# Reading a minibinder interface, mutation by mutation

The target is aminopyrimidine aminohydrolase from Komagataeibacter: MHDWQAERDWPLLTRGLAGRLRQDCMPRWLDFVRHPFVQGMGAGTVSPDAFRNFLIQDYLYLIQYVRACALAVHKADSVAGMRHAAQLLSGILDTELSMHVAYCRGWGIEEADLEGAEESLELLAYSRFILDRAQTGDLLDLLVTMAPCLIGYAEVGARLHADPATRREGNPYWSWIALYGGDEYTALVEDGISRLEQVGAAYGAQMRYPALRREFETSVRLETAFWATARCG

The starting design is an 84-residue minibinder: GIEETIAAIVRLAKRIHPDITVRIVAHIVGLGGEVYILKVRYREHSTAFTAVVKETEEQNLARFRREVRRFWGARYPYLLERLD

In silico complex, binder last:
């Protein structure tokens, strides 16, 4: 049994705006990061078809995430902020999307299959919420709404990596776990947490906290529902 | 085998430019077959390349050349001069 109190002290998420949002989202946050699909990836018991469905939908999500990053460039209030957002956007297009396509190929999913795939209702709900907040709100709304994706996948990776029940040998999902639990993804998350803190300070996070909390919690609920896109058939 | 193919990709990358780095970041044995994911970096830009175990060295290298053209051709056109 995992003690959610110990999660308050997890190194990436103990302080600042991101840490506060995560803590105030408990226990709902655990529905997301300890979802049965996540547990199944660690145990190696998720069906291959369910995992393939998840990968396809996650690719479609990344496309919408890229669009949200483009809005971050648009909404930044300084050249330095524009450069930071543009660098993130470029990194996602060049690295994250390429990594995802490469990963899908190992699962028999070709690029044409990804391009022709239809969005699930869970993806539509999530992406429409993110893009609505990204379009109609300011940069802080955008970053808060996007934060559960960034932070939550790092926590999933780290939890599964540290869990002695996680199968490594003979687990077809171990390579996915290792990617999100690895140093490169951790560095991306640290940058995102730092950026959220800076924008939070500049855009009045303290005064706006109840609204930001609701946005964050809505994204967490949508992430939790998003795991359902993995259901076989 | 695939070790020789990955070594050939590294040699081609270094021939294109000595500052290109190639690193294995994942090994996947899935329903679609066995692949290695290589992270390829030049300066501040990275992309991923899939080395496919069932493909020949020539097939993997041809695909690698296409990826170099696609991802860096506009930003660093001088890299294309040594693709052959």
């Amino acid at each position: 049994m995992h003690d959610w109190q110990a999660e308050r002290d997890w190194p990436l998420l103990t302080r600042g705006l991101a840490g506060r949002l995560r803590q105030d989202c408990m226990p709902r946050w655990l529905d997301f990061v300890r979802h049965p699909f996540v547990q199944g990836m660690g145990a190696g018991t998720v069906s291959p078809d369910a995992f393939r469905n998840f990968l396809i939908q996650d690719y479609l999500y990344l496309i919408q995430y890229v669009r949200a990053c483009a809005l971050a460039v648009h909404k930044a209030d300084s050249v330095a902020g524009m450069r930071h957002a543009a660098q993130l956007l470029s990194g996602i297009l060049d690295t994250e999307l390429s990594m995802h396509v490469a990963y899908c190929r190992g699962w028999g999913i070709e690029e044409a299959d990804l391009e022709g795939a239809e969005e699930s209702l869970e993806l539509l709900a999530y992406s429409r919420f993110i893009l609505d907040r990204a379009q109609t709100g300011d940069l802080l709304d955008l970053l808060v709404t996007m934060a559960p994706c960034l932070i939550g996948y790092a926590e999933v990776g780290a939890r599964l990596h540290a869990d002695p029940a996680t199968r490594r040998e003979g687990n077809p999902y171990w390579s996915w776990i290792a990617l999100y639990g690895g140093d490169e993804y951790t560095a991306l998350v640290e940058d995102g947490i730092s950026r959220l803190e800076q924008v939070g300070a500049a855009y009045g996070a303290q005064m706006r906290y109840p609204a930001l909390r609701r946005e964050f919690e809505t994204s967490v609920r949508l992430e939790t529902a998003f795991w359902a896109t993995a259901r076989c058939g | 085998g695939i070790e020789e193919t990955i070594a050939a990709i590294v040699r081609l990358a270094k021939r294109i430019h000595p500052d290109i780095t190639v690193r294995i970041v994942a090994h996947i044995v899935g329903l679609g077959g066995e692949v290695y994911i290589l992270k390829v970096r030049y300066r501040e830009h990275s992309t991923a390349f899939t080395a496919v175990v069932k493909e020949t060295e020539e097939q993997n290298l041809a695909r690698f050349r296409r990826e170099v053209r696609r991802f860096w051709g506009a930003r660093y056109p001088y890299l294309l001069e040594r693709l052959d």

The site is mostly helical. Three binder strands lie across target residues S98, M99, A102, Y103, R105 and G106, while a binder loop reaches the target's P48, R52 and W107. Salt bridges form with target R105, E111 and E184.

All structures and binding effects here are inferred by computation, not observed in experiments. Each design is compared with the template, the best design so far.

## G33→N + A48→Q

Q: What happens when two small binder residues become amides?

A: Predicted affinity falls. In the template, binder G33 grazes target G106, and A48 on strand 3 rests against target S98 and M99. Glutamine may be too long for that space, but this design cannot be placed reliably on the target, and neither mutation is tested alone.

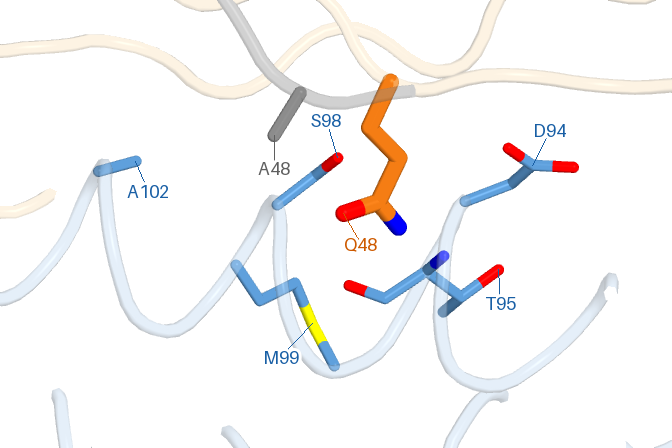
Binder A48→Q, with the old side chain in gray, the new one in orange, and target residues including S98 and M99 in blue. Dashes in these pictures mark polar contacts in a single prediction; the description keeps to bonds found in a majority of the models.

## G33→H

Q: How does histidine fare at this strand 2 position?

A: It is predicted to be tolerated, and the template stays. Histidine reaches target G108, but binder G32 loses its backbone hydrogen bond to target G106, and binder E55 its salt bridge to target R105. Gain and losses may cancel.

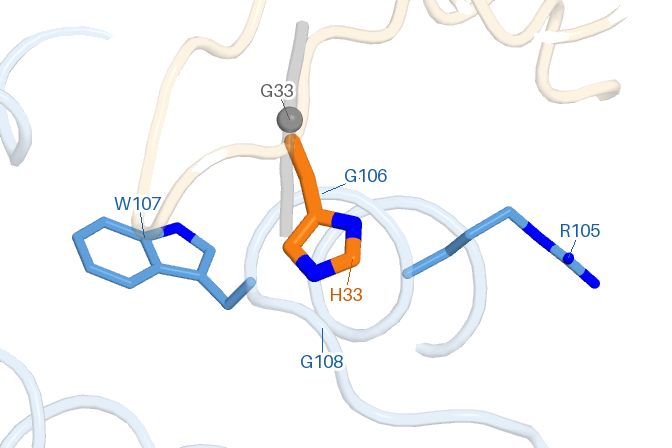
Binder G33→H beside target R105, G106, W107 and G108.

## R23→K + I37→M

Q: What comes of two swaps within the same chemical classes?

A: The pair comes out behind in the prediction. Binder R23 pairs with target E184, while binder I37 nestles among target M99, A102 and Y103. Lysine offers fewer hydrogen bonds than arginine, and methionine is more flexible than isoleucine. Either could matter, but no dependable model of the complex emerges to settle it.

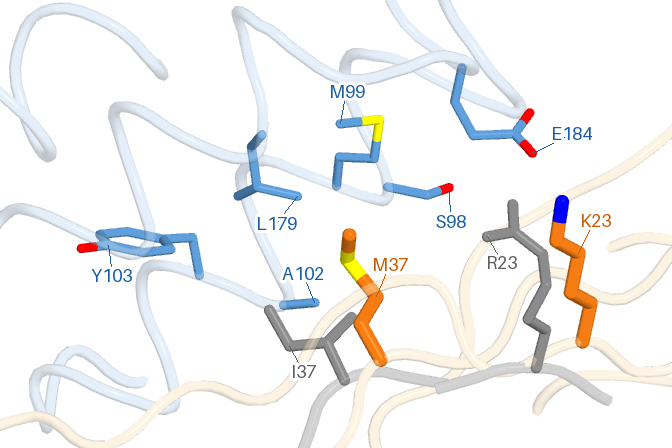
Binder I37→M and R23→K with target M99, A102, Y103 and E184.

## L31→N

Q: What does a polar side chain do in the binder's loop?

A: Predicted affinity holds steady, and leucine stays. Asparagine still meets target P48 and W107, though no longer R52. The G32 hydrogen bond to target G106 disappears again, suggesting it is dispensable.

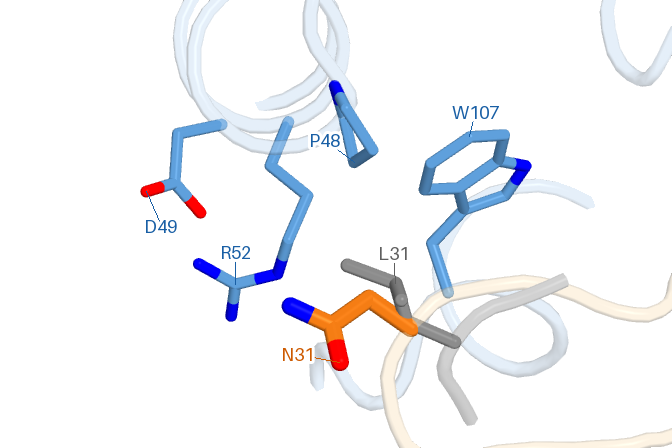
Binder L31→N near target P48, R52 and W107.

## L31→I

Q: And isoleucine in the same place?

A: This design draws level in the prediction and is not kept. Of leucine's three target partners, only P48 remains. Elsewhere, binder R75 gains a salt bridge to target D94, while binder E55 loses its bridge to target R105. The loop's exact fit seems to matter little.

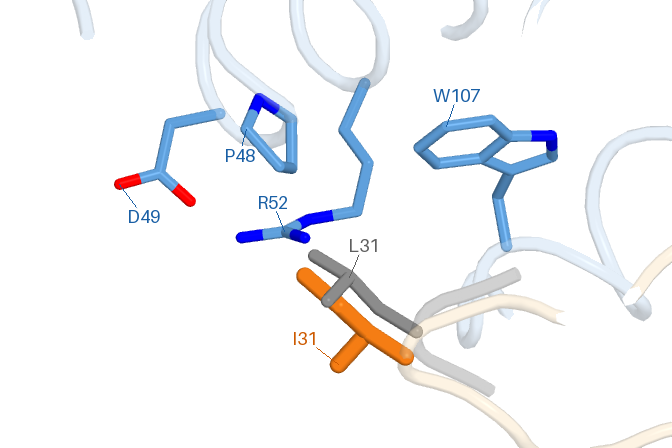
Binder L31→I near target P48, R52 and W107.

## T47→F

Q: What follows from an aromatic ring on strand 3?

A: Predicted affinity is essentially unchanged, as is the template. Threonine's hydrogen bond to target S98 gives way to glancing contacts with target D94 and S98. The backbone of binder A48 now bonds to that serine, which may compensate.

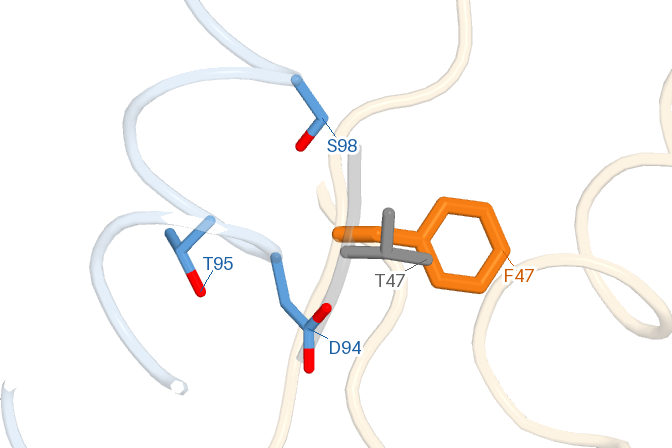
Binder T47→F beside target D94, T95 and S98.

## T50→A

Q: What if a threonine farther along strand 3 shrinks to alanine?

A: Predicted affinity rises sharply, and this design becomes the template. Threonine leans on target R105, whereas alanine contacts both R105 and A102. The smaller side chain probably lets the sheet settle closer to the helix.

Nearby contacts shift too. Binder G30 takes over from G32 in bonding to the backbone of target G106, the backbone of binder L31 bonds to target R52, and binder V35 meets target R105. Binder V52 and E55 give up their packing and salt bridge with that arginine.

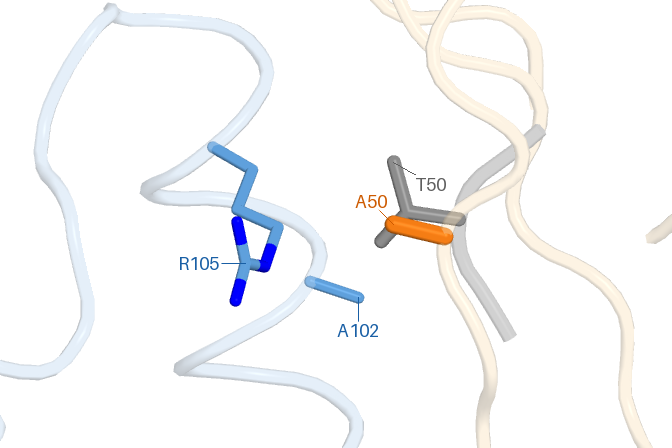
Binder T50→A facing target A102 and R105.

## I28→V + T47→F

Q: How does the phenylalanine do alongside a shorter side chain on strand 1?

A: The pair is predicted to be advantageous, and both mutations join the template. Valine keeps isoleucine's contacts with target Y103 and G106. Phenylalanine forfeits threonine's hydrogen bonds to target D94 and S98, and binder H45 also loses its bond to that aspartate. Meanwhile, binder S46 gains a hydrogen bond to target T95, and binder F71 settles against target S98.

T47→F alone is neutral on the earlier template, but I28→V is never isolated, so the credit belongs to the pair.

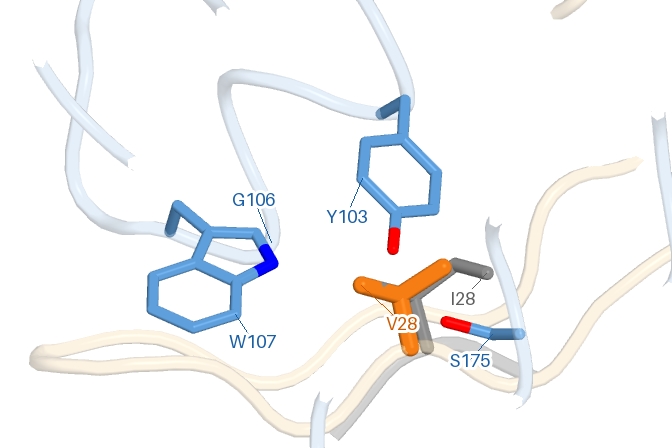
Binder I28→V near target Y103, G106, W107 and S175.

## G30→V + V35→N

Q: What results from adding a valine to strand 1 and replacing one on strand 2?

A: Predicted affinity falls steeply. Binder V30 touches target W107 but lacks glycine's backbone bond to target G106. Binder N35 trades valine's packing against target R105 and G106 for a hydrogen bond to the backbone of A102. Binder L31 also leaves target P48 and W107, and binder A50 leaves target R105. Either mutation could be unseating this region.

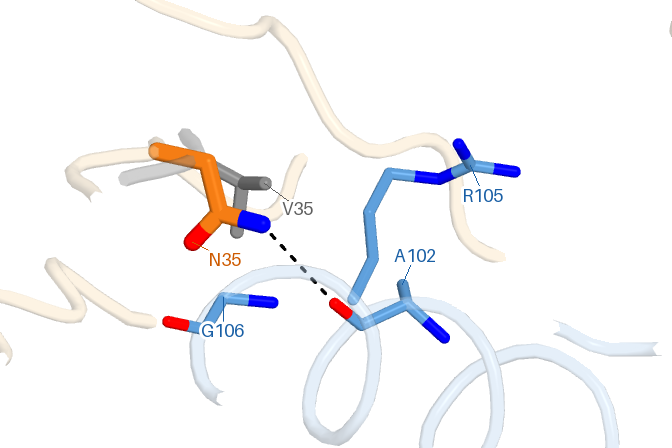
Binder V35→N facing target A102, R105 and G106.

## H45→Y

Q: Does a larger ring at binder position 45 change anything?

A: The prediction hardly moves, so histidine stays. Histidine only brushes target S90, and tyrosine adds an equally faint contact with target D94. This position appears to be peripheral.

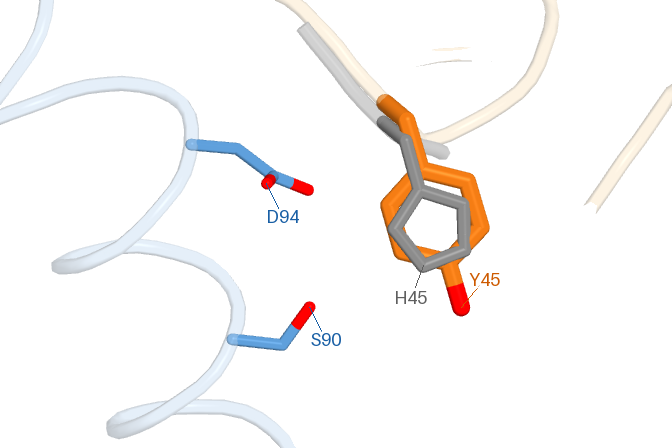
Binder H45→Y near target S90 and D94.

## V35→N + A50→D

Q: How do two polar residues fare opposite the target helix?

A: Together they are predicted to be damaging. Binder D50 keeps alanine's contacts and adds a salt bridge to target R105, while N35 again exchanges its packing for a hydrogen bond to target A102. The new bonds may not repay the cost of stripping water from polar groups. Both designs containing N35 fall behind, though each carries a second mutation.

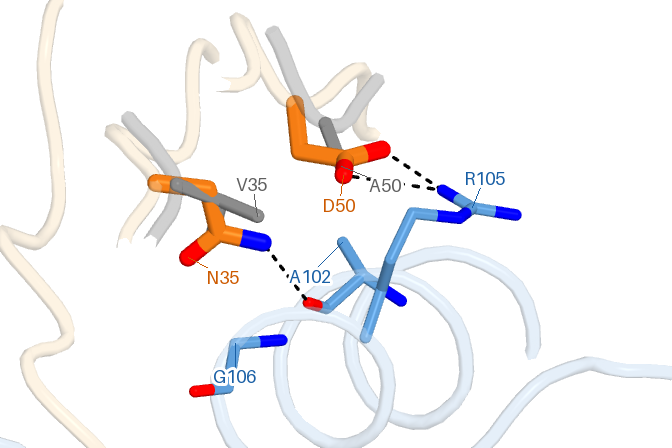
Binder V35→N and A50→D with target A102, R105 and G106.

## F71→H

Q: What about a smaller, more polar ring on the binder's second helix?

A: It is predicted to be tolerated, leaving the template as it is. Phenylalanine lies against target D94 and S98, whereas histidine merely skims them, so that packing probably contributes little.

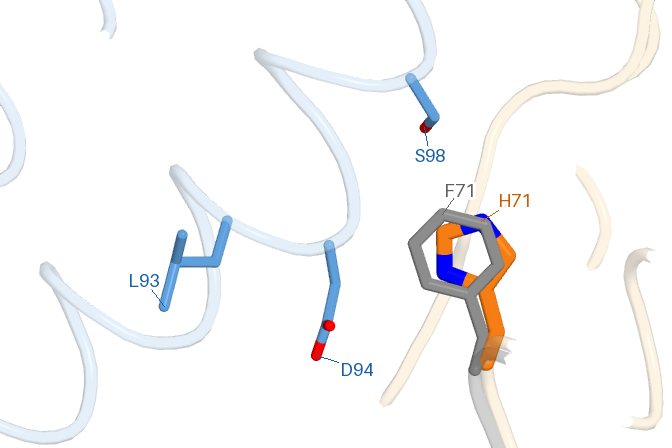
Binder F71→H near target L93, D94 and S98.

## S46→L + E55→D

Q: What is the effect of leucine on strand 3 plus a shorter acid in a loop?

A: The design ties in the prediction and is not carried forward. Binder L46 retains the backbone hydrogen bond to target T95 and replaces serine's side-chain bond with packing, perhaps an even trade. Binder E55 scarcely reaches target R105 in this template, so little is lost when aspartate makes no lasting contact.

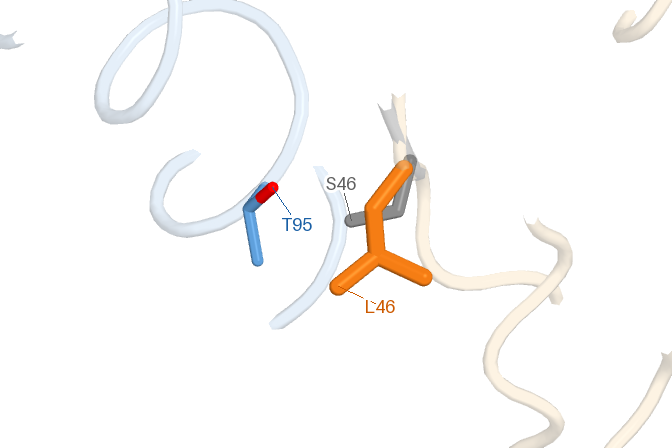
Binder S46→L beside target T95.

## V35→R

Q: What happens with arginine at binder position 35?

A: This design comes out far behind in the prediction. Arginine keeps valine's contact with target G106 but loses target R105, and binder A50 parts from target A102 and R105. Backbone bonding to target G106 moves from binder G30 to L31 and G32. A long, positive side chain beside the target's own arginine plausibly pushes the sheet away.

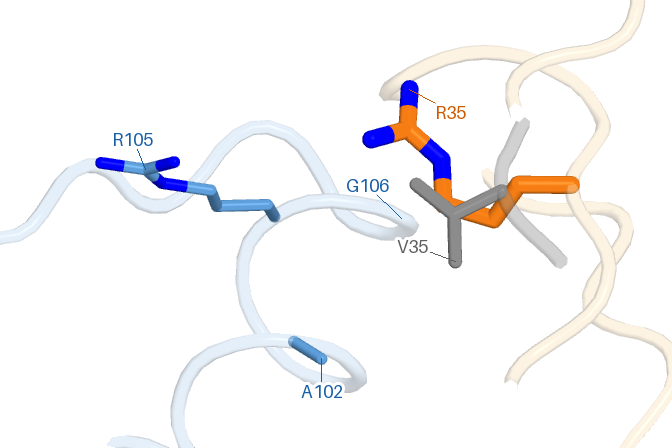
Binder V35→R facing target A102, R105 and G106.

## L31→M

Q: How does the loop respond to methionine?

A: Predicted affinity stays about the same, and leucine remains. Methionine preserves the contacts with target P48 and W107, and engages target R52 through a backbone hydrogen bond instead of packing. As with asparagine and isoleucine, the position looks permissive.

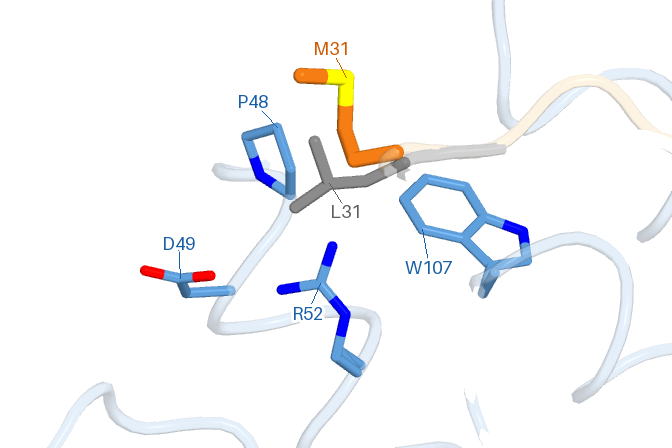
Binder L31→M near target P48, R52 and W107.

## What this target wants from a binder

The best design carries I28→V + T47→F + T50→A and comes out far ahead of the start in the prediction, with a confidently modelled interface.

Its sequence is: GIEETIAAIVRLAKRIHPDITVRIVAHVVGLGGEVYILKVRYREHSFAFAAVVKETEEQNLARFRREVRRFWGARYPYLLERLD

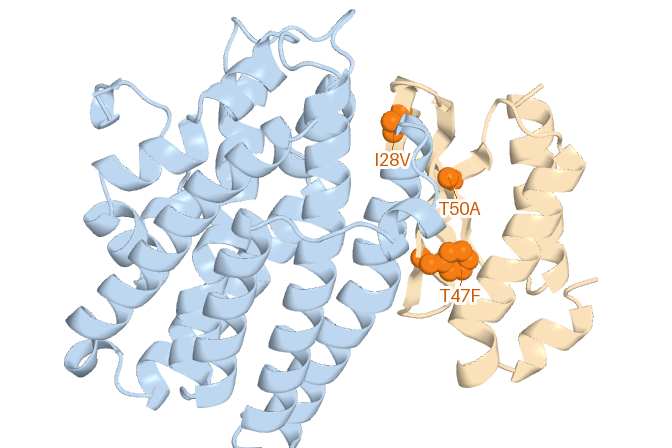
The final complex, with the target in pale blue, the binder in pale orange, and the side chains from I28→V, T47→F and T50→A as orange spheres.

The predictions favor a sheet with compact, nonpolar side chains facing target A102, R105 and G106. The clearest evidence is for alanine at binder position 50 and valine at 35. Binder V28, favored together with F47, covers target Y103 and G106.

The best design also keeps binder G30 for its backbone bond to target G106, I37 and A48 against target M99, and R23 paired with target E184. Support for these is less direct, since each is changed only in a double mutant. Salt bridges from binder K39 and R70 to target E184 and E111, respectively, go untested.

Binder positions 31, 45, 46, 55 and 71 accept the substitutions tried. The predictions argue against arginine at 35 and, more tentatively, against larger or more polar side chains at 30, 48 and 50. A new hydrogen bond or salt bridge in this central patch does not guarantee higher predicted affinity, and a close fit appears to count for more.